The target is a bacterial ASCH domain-containing protein.

Target sequence: MEAFPPLSQVMSKLNALGISLPDGPVTLDGYGDSPELSEELLALIRQGKKRAGTGLLWGHEVDQEPVPCVGDLQIVLDHHNEPALITRVVSTYIVPYSEVTAEYAAIEGEGDGSLEYWRQAHWRFFSRECEQLGRQPVESMPVVCCVFEVLHILPSPVAA

Starting binder sequence: MTPRQRVLRFHQAVEEGDYDRARRLLRRFKDDRELRRAIVRTYFKALGKSEAEAEAFIRRFEAQ

Predicted structure:
Amino acid sequence: MEAFPPLSQVMSKLNALGISLPDGPVTLDGYGDSPELSEELLALIRQGKKRAGTGLLWGHEVDQEPVPCVGDLQIVLDHHNEPALITRVVSTYIVPYSEVTAEYAAIEGEGDGSLEYWRQAHWRFFSRECEQLGRQPVESMPVVCCVFEVLHILPSPVAA
Amino acid sequence: MTPRQRVLRFHQAVEEGDYDRARRLLRRFKDDRELRRAIVRTYFKALGKSEAEAEAFIRRFEAQ
């Protein structure tokens, strides 16, 4: 299997590109659970259509991993494990899946940006995570809504 | 959290020396002992850690 780059190596690459990050916690991240979905979601972010991501609170609880906090920085890798985007959390809140609003779904910007698309796509996505957790997906399952801003869109390794 | 996100967090935890966190994240991979061992060996090597360090981590994880 191909290893992800260490965060320290990624930070060195950013420094060589002249990119300085604001102070705050930094993590490496990725979107989607397949190469195809990852490519689709990153393209939406590059296009300015996607500015939110939604996680399942139960996963954070089981893993004992923190939910996103305002000011958190993410270096998002593409499906080739190359740094592609740098984002910063600007707001975060927890609601039942059934209470996600059309306004939030439009900010997340997947598909046609509609709440109906958001519900279908995220039901499928969270059902896969629930299966891994040994839980049943339910309408009241708590989700972590996370709105972000894009600080940098990084050059493609081929073009750079 | 996806399996890929979990491995990313595992790798960063090992890089930071937070082995308790690394072990918690590793437990979330299914009942696939060889996959878990491959993850540890791959990412310890990527961080420049010795094979002995990777094997000690595996021994402690599996002794629980």
């Amino acid at each position: 299997m191909e290893a992800f780059p260490p965060l320290s190596q990624v930070m060195s690459k950013l420094n060589a590109l002249g990119i300085s990050l604001p102070d705050g916690p930094v993590t490496l991240d990725g979107y989607g659970d397949s190469p195809e979905l990852s490519e689709e979601l990153l393209a939406l972010i590059r296009q300015g259509k996607k500015r939110a991501g939604t996680g399942l609170l139960w996963g954070h609880e089981v893993d004992q991993e923190p939910v996103p906090c305002v000011g958190d920085l993410q270096i998002v890798l593409d499906h080739h494990n190359e740094p592609a985007l740098i984002t910063r959390v600007v707001s975060t809140y927890i609601v039942p899946y059934s209470e996600v609003t059309a306004e939030y779904a439009a900010i997340e910007g997947e598909g046609d940006g509609s709440l109906e698309y958001w519900r279908q796509a995220h039901w499928r996505f969270f059902s896969r995570e629930c299966e891994q957790l040994g839980r049943q997906p339910v309408e009241s399952m708590p989700v972590v809504c996370c709105v972000f801003e894009v600080l940098h869109i990084l050059p493609s390794p081929v073009a750079a | 959290m996806t399996p890929r996100q979990r491995v990313l967090r595992f790798h960063q935890a090992v890089e930071e020396g937070d082995y308790d966190r690394a072990r918690r994240l590793l437990r979330r991979f299914k009942d696939d002992r060889e996959l878990r061992r491959a993850i540890v060996r791959t990412y310890f090597k990527a961080l420049g850690k010795s094979e002995a360090e990777a094997e000690a981590f595996i021994r402690r994880f599996e002794a629980q």

All structures here were computed, and each effect on binding is a prediction drawn from how a model rated the interface, with nothing measured.

The first candidate changed the binder's Glu15 to Leu and scored far below the starting design. Glu15, in helix 1, had packed against the target's Pro6 and Leu7 and hydrogen bonded to the backbone of Leu7 and Ser8, as well as to the Ser8 side chain. Leucine cannot make such bonds and found no steady contact, which probably accounts for much of the drop. The binder's Gln12 and Leu47 also lost contacts nearby, and the starting design remained the running best.

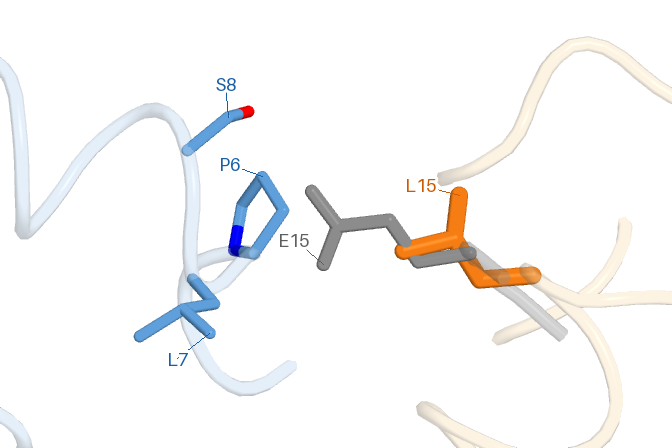
Glu15 to Leu beside the target's Pro6, Leu7 and Ser8, with the old side chain in gray, the new one in orange and target residues in blue. Dashes in these pictures mark polar contacts in a single prediction; the text counts only contacts that most of the models share.

Tyr43 to His, in the binder's helix 3, outperformed the starting design in silico. Tyrosine had packed on the target's Ala3 and Phe4 and hydrogen bonded to the Phe4 backbone, and histidine kept only the packing. Meanwhile the binder's His11 gained packing on target Phe4 and a bond to the Pro5 backbone, and its Gln12 bonded to the backbone of target Leu28. A smaller side chain may have let helix 1 settle more closely against the target. This candidate became the running best, and His43 was carried forward.

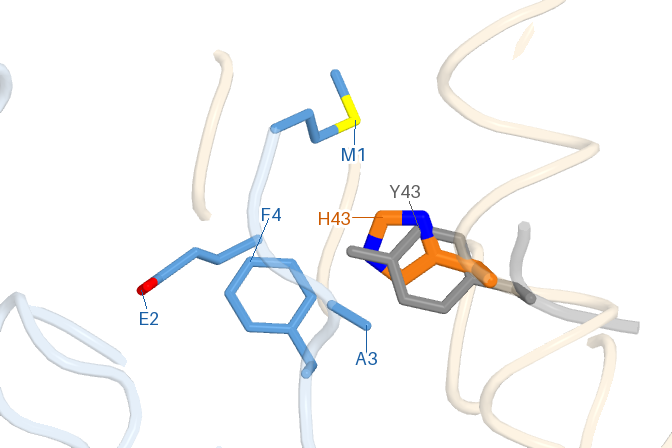
Tyr43 to His, shown with target residues Met1, Glu2, Ala3 and Phe4.

Changing the binder's Met1 to Arg scored level with the running best and was not kept. This terminal residue traded packing on the target's Glu65 for a salt bridge with Asp63, while its backbone hydrogen bond to target Glu129 survived. A positive charge suits such acidic surroundings, but the exchange appears to have been an even one.

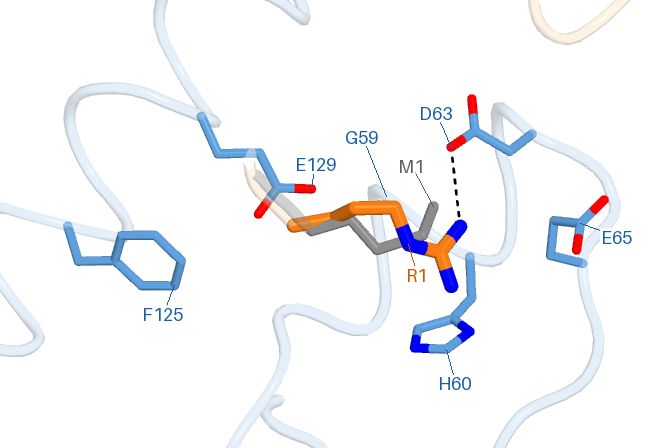
Met1 to Arg in the binder, with target residues including Asp63, Glu65, Phe125 and Glu129.

With Thr2 to Ile, the binder underperformed the running best by a wide margin in silico. Threonine, just ahead of helix 1, had rested against the target's Asp33 and Phe125, whereas isoleucine lay against the target's Met1. The binder also lost the bond from its first residue to target Glu129 and the salt bridge from its Arg6 to target Asp63, although its Arg9 found new partners. A small polar residue often caps the start of a helix, so isoleucine may have unsettled this whole end.

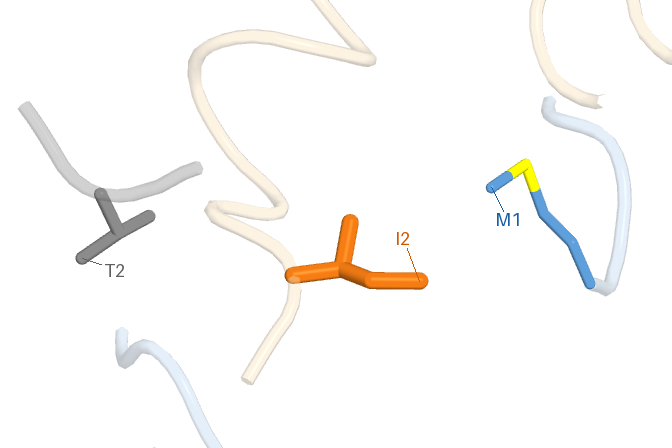
Thr2 to Ile near the target's Met1, with the old binder laid onto the new pose.

Glu16 to Gln made no real difference in silico. Neither side chain at this helix 1 position held a steady contact with the target, so removing the charge presumably had little to act on. The running best kept Glu16.

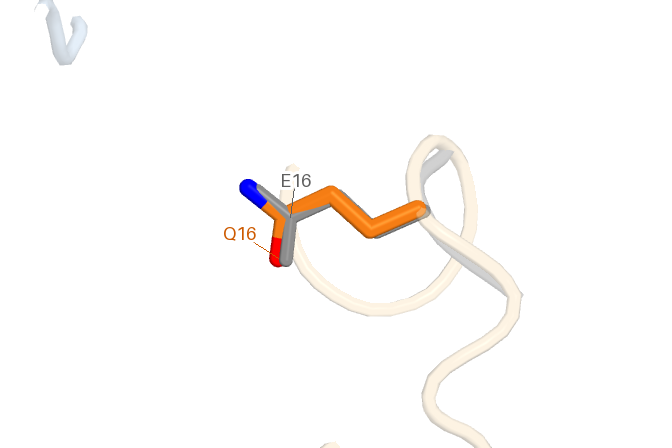
Glu16 to Gln, with no target residue close enough to be drawn.

The candidate carrying Thr42 to Phe came in far below the running best. Threonine in helix 3 had packed on the target's Met1 and Ala3, and phenylalanine kept both while also reaching Glu2. The contacts therefore do not explain the loss, though a large ring may be hard to accommodate against the target's N-terminal tail.

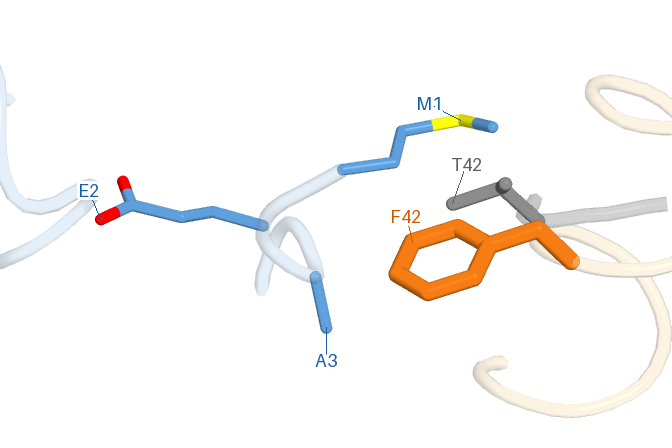
Thr42 to Phe alongside the target's Met1, Glu2 and Ala3.

Arg28 to Leu, in the binder's helix 2, also scored far below the running best. Arginine had packed on the target's Asp63 and Leu133 and formed a salt bridge with Asp63, while leucine kept only the packing on Asp63. The binder's Leu25 lost its contact with target Glu65 too, and new polar contacts from its Arg9 and Arg24 did not rescue the candidate. One possible cause is that leucine pressed a hydrophobic group against a carboxylate that would otherwise have water or a polar partner.

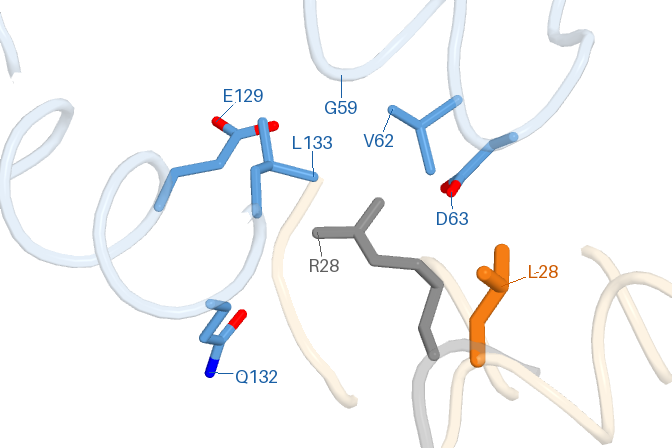
Arg28 to Leu, with target residues including Val62, Asp63, Glu129 and Leu133.

At the same position, Arg28 to Asn scored on a par with the running best. The salt bridge gave way to hydrogen bonds with the target's Asp63 and the backbone of Val62. A neutral amide can still partner an acidic side chain, and the result suggests that the positive charge was dispensable here. With no gain, Arg28 stayed.

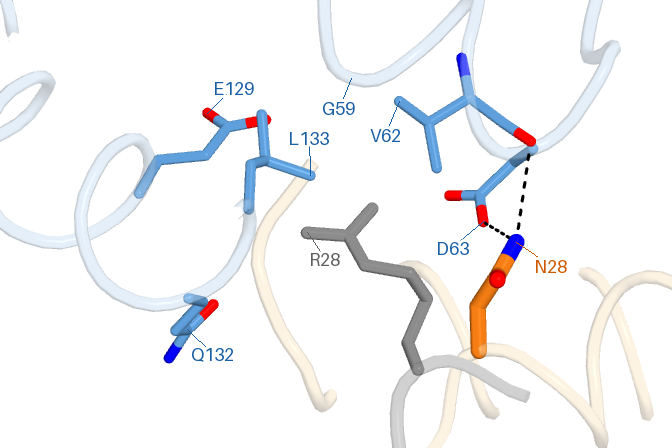
Arg28 to Asn, with target residues including Val62, Asp63, Gln132 and Leu133.

Changing Arg9 to Lys left the binder roughly even with the running best. Arginine in helix 1 had both packed on the target's Glu65 and formed a salt bridge with it, and lysine retained only the packing. That particular bridge seems to have mattered little, at least while a positive charge remained nearby. The change was not adopted.

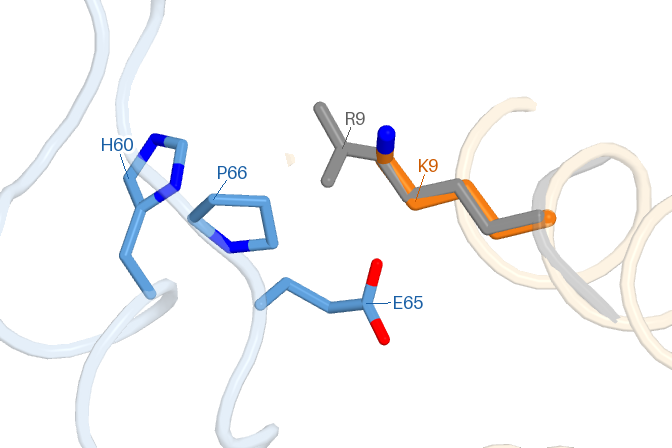
Arg9 to Lys near the target's His60, Glu65 and Pro66.

Arg24 to Glu heavily underperformed the running best in silico. Arginine in helix 2 had packed on the target's Gln64, but the variant could not be placed on the target with confidence, so its contacts are unknown. Gln64 sits between Asp63 and Glu65, which makes repulsion of the new negative charge a plausible cause, though no reliable structure backs that up.

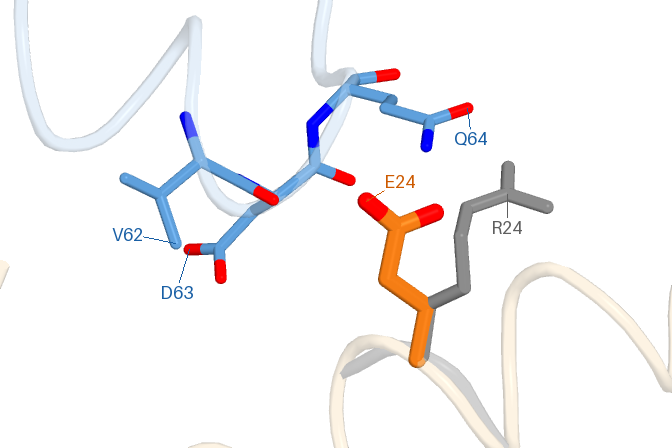
Arg24 to Glu by the target's Val62, Asp63 and Gln64, with the variant laid onto the earlier design's pose.

The candidate with Arg4 to Val scored below the running best. From the start of helix 1, arginine had packed on the target's Phe4 and hydrogen bonded to Asn81 and the backbone of Asp78. Valine still touched Phe4, but it is short and has no side-chain donors to offer that loop. The missing bonds are the likely cost, perhaps along with the lost contact between the binder's Thr2 and target Asp33.

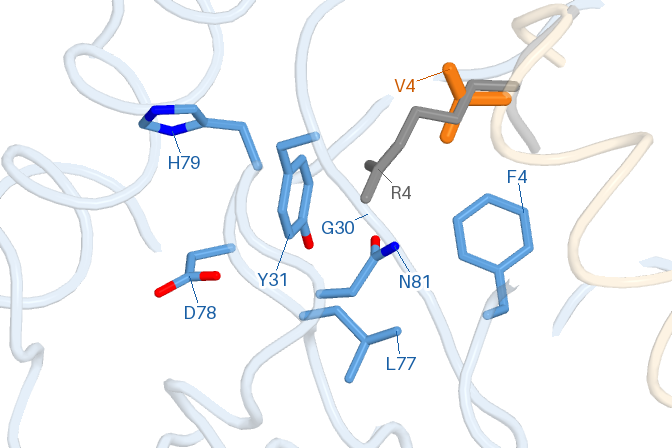
Arg4 to Val, with target residues including Phe4, Asp78 and Asn81.

Leu35 to Val performed about as well as the running best in silico and was not carried forward. Both side chains at this helix 3 position only grazed the target's Met1. Elsewhere, the binder's Arg24 gained a salt bridge with target Glu65, its Arg28 packed on target Val62, and its His43 lost its packing on target Phe4, with no evident net effect.

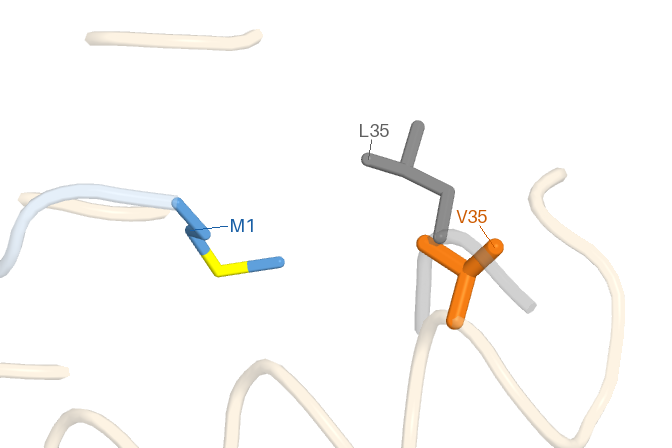
Leu35 to Val near the target's Met1.

Changing Leu47 to Phe put the binder below the running best. Leucine in helix 3 had packed on the target's Pro6, and phenylalanine did the same. Aromatic rings often stack well on proline, but this one gained no new partner, and the contacts leave the decline unexplained.

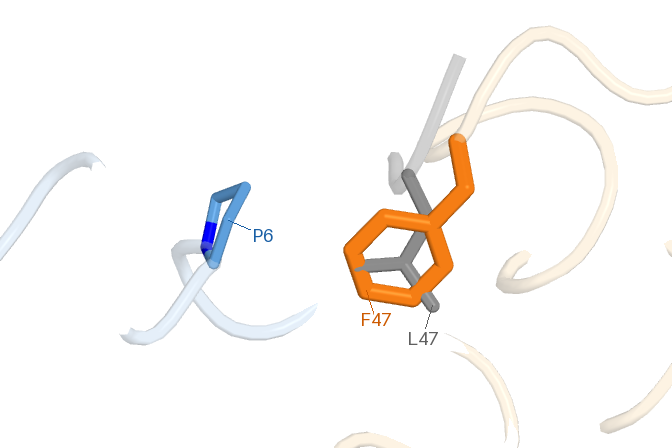
Leu47 to Phe next to the target's Pro6.

Arg28 to Pro scored much the same as the running best and was not kept. Proline made no steady target contact, giving up both the salt bridge with Asp63 and the packing on Asp63 and Leu133. Since asparagine and proline were both tolerated, the earlier drop with leucine is hard to blame on the loss of arginine and more likely came from something leucine introduced. Proline usually strains a helix, so its neutral showing deserves some caution.

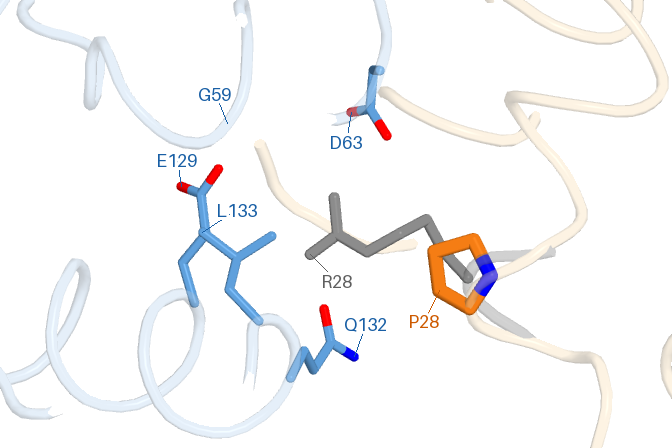
Arg28 to Pro, with target residues including Asp63, Glu129 and Leu133.

Glu15 to Ala underperformed the running best in silico. Alanine lost glutamate's packing on the target's Pro6 and Leu7 and its hydrogen bonds to Leu7 and Ser8, and the binder's Gln12 let go of target Thr27 and Leu28. A small and a large nonpolar residue had now both fallen short here, which points to the polar bonds as the valuable feature. Carboxylates are well suited to the exposed backbone NH groups at the start of a helix, where Leu7 and Ser8 lie.

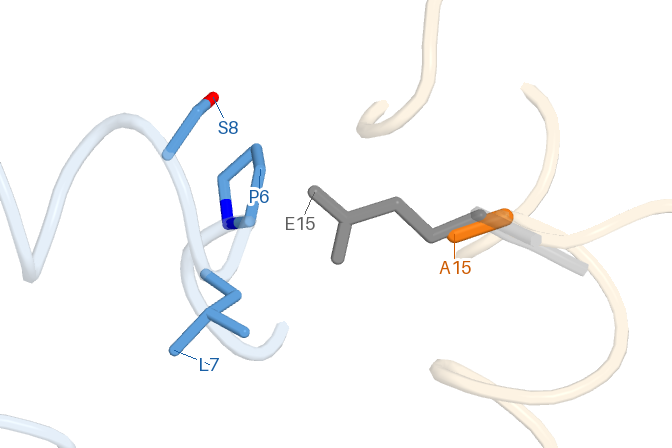
Glu15 to Ala beside the target's Pro6, Leu7 and Ser8.

The candidate with Arg21 to Asn scored well below the running best, by a large margin. Arginine in helix 2 had formed a salt bridge with the target's Glu65, and the shorter, neutral asparagine made no steady contact. Losses also appeared farther away, between the binder's Thr2, Gln12 and Glu15 and the target's Phe125, Thr27 and Ser8, respectively. This suggests that the bridge helped hold the whole binder in position.

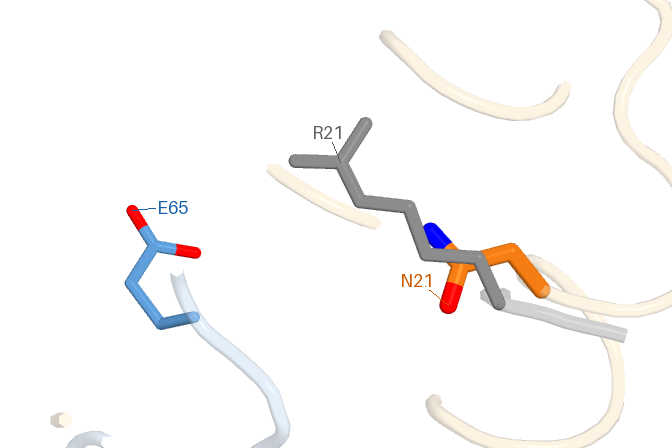
Arg21 to Asn, shown with the target's Glu65.

His43 to Val was about even with the running best in silico. Valine lost histidine's packing on the target's Ala3 and Phe4 and had no steady contact of its own, while the binder's His11 lost its bond to the Phe4 backbone and its packing on Pro5. The earlier gain at position 43 may thus have owed more to removing tyrosine's bulk than to anything histidine touched. His43 remained in place.

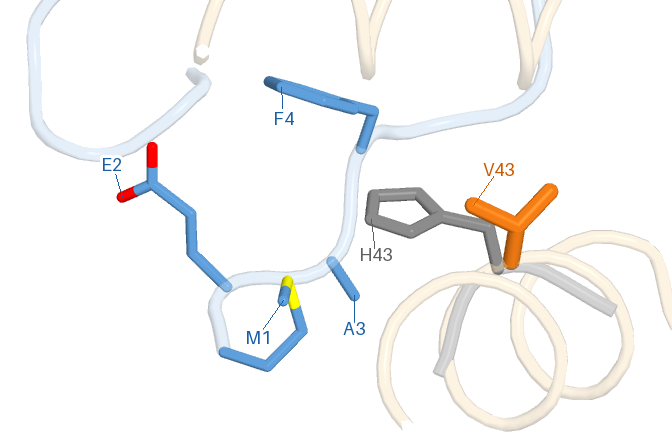
His43 to Val, shown with target residues Met1, Glu2, Ala3 and Phe4.

His11 to Leu, in helix 1, scored above the running best. Histidine had packed on the target's Phe4 and Pro5 and hydrogen bonded to their backbones, whereas leucine packed on Phe4 and Pro6 without any such bonds. The binder's Gln12 also lost its bond to target Leu28, and its Glu15 lost some packing. Phenylalanine and proline present a largely nonpolar surface, so a better hydrophobic fit probably outweighed these losses. This candidate became the running best, carrying Leu11 along with His43.

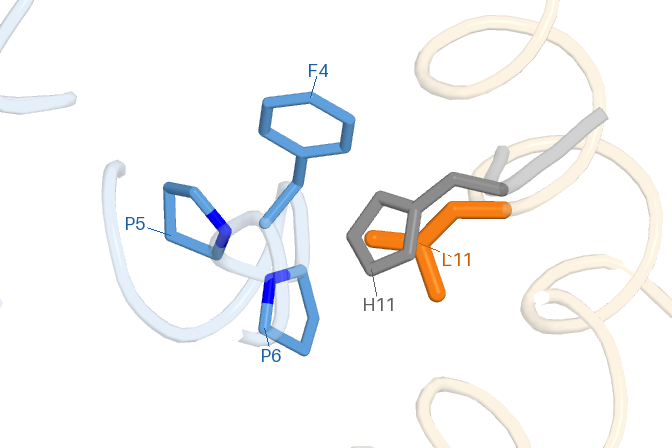
His11 to Leu against the target's Phe4, Pro5 and Pro6.

With Ala46 to Pro, the binder fell far below the running best in silico. Alanine in helix 3 had only brushed the target's Ala3, Phe4 and Pro6, and proline made no steady contact. The binder's Leu11 came away from target Pro6, and its Arg6 and Arg9 left target Asp63 and Glu65 for Gln132 and Asp29. Proline lacks the backbone NH that a helix needs, so it may have distorted helix 3 and shifted the pose. The change was discarded.

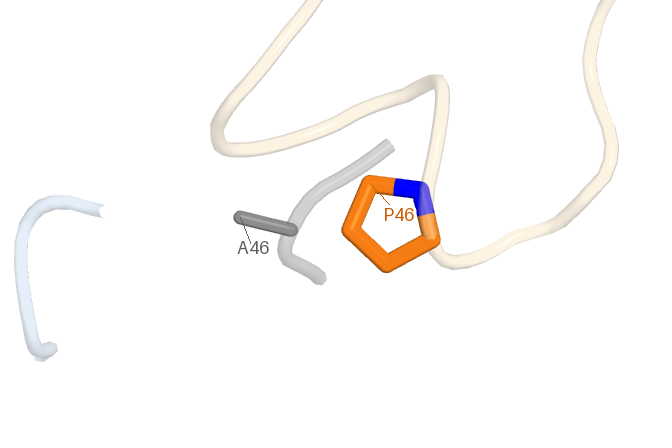
Ala46 to Pro, with the old binder laid onto the new pose and no target residue close enough to be drawn.

The best design overall combined Tyr43 to His with His11 to Leu. It scored far above the starting design, and its interface was predicted with confidence.

Final binder sequence: MTPRQRVLRFLQAVEEGDYDRARRLLRRFKDDRELRRAIVRTHFKALGKSEAEAEAFIRRFEAQ

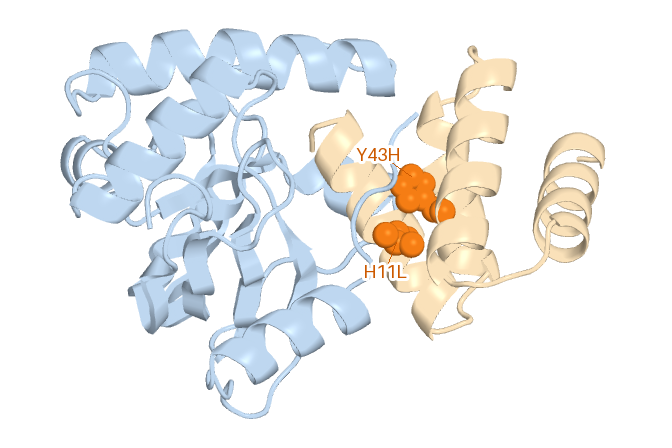
The whole final complex, with the target in pale blue, the binder in pale orange and the side chains that differ from the start as orange spheres.

For this target, the predictions favor nonpolar packing around its N-terminal tail, flanked by polar anchors. In the final model, the binder's Val7, Leu8 and Leu11 gathered around target Phe4, with Leu8 also reaching target Leu28 and Leu77, although positions 7 and 8 were never varied. Leucine was preferred to histidine at binder position 11. Helix 3 covered the same tail and did better with modest side chains: threonine over phenylalanine at 42, histidine or valine in place of tyrosine at 43, and leucine over phenylalanine at 47.

The favored polar anchors on the binder are a glutamate at 15 for the target's Leu7 and Ser8, a long hydrogen bond donor such as arginine at 4 for Asp78 and Asn81, and an arginine at 21 for Glu65. Threonine at 2 and arginine at 24 are also worth keeping. The binder's Gln5 and Gln12 bonded to the target's stretch from Val26 to Gly30, but their importance went untested. Binder positions 1, 9, 16 and 35 accepted the replacements tried, and position 28 accepted asparagine or proline.

The predictions argue against a negative charge facing the target's Asp63 to Glu65 stretch, hydrophobic replacements at binder positions 2, 4 and 15, leucine at 28, large aromatic rings against the target's tail, and proline at 46.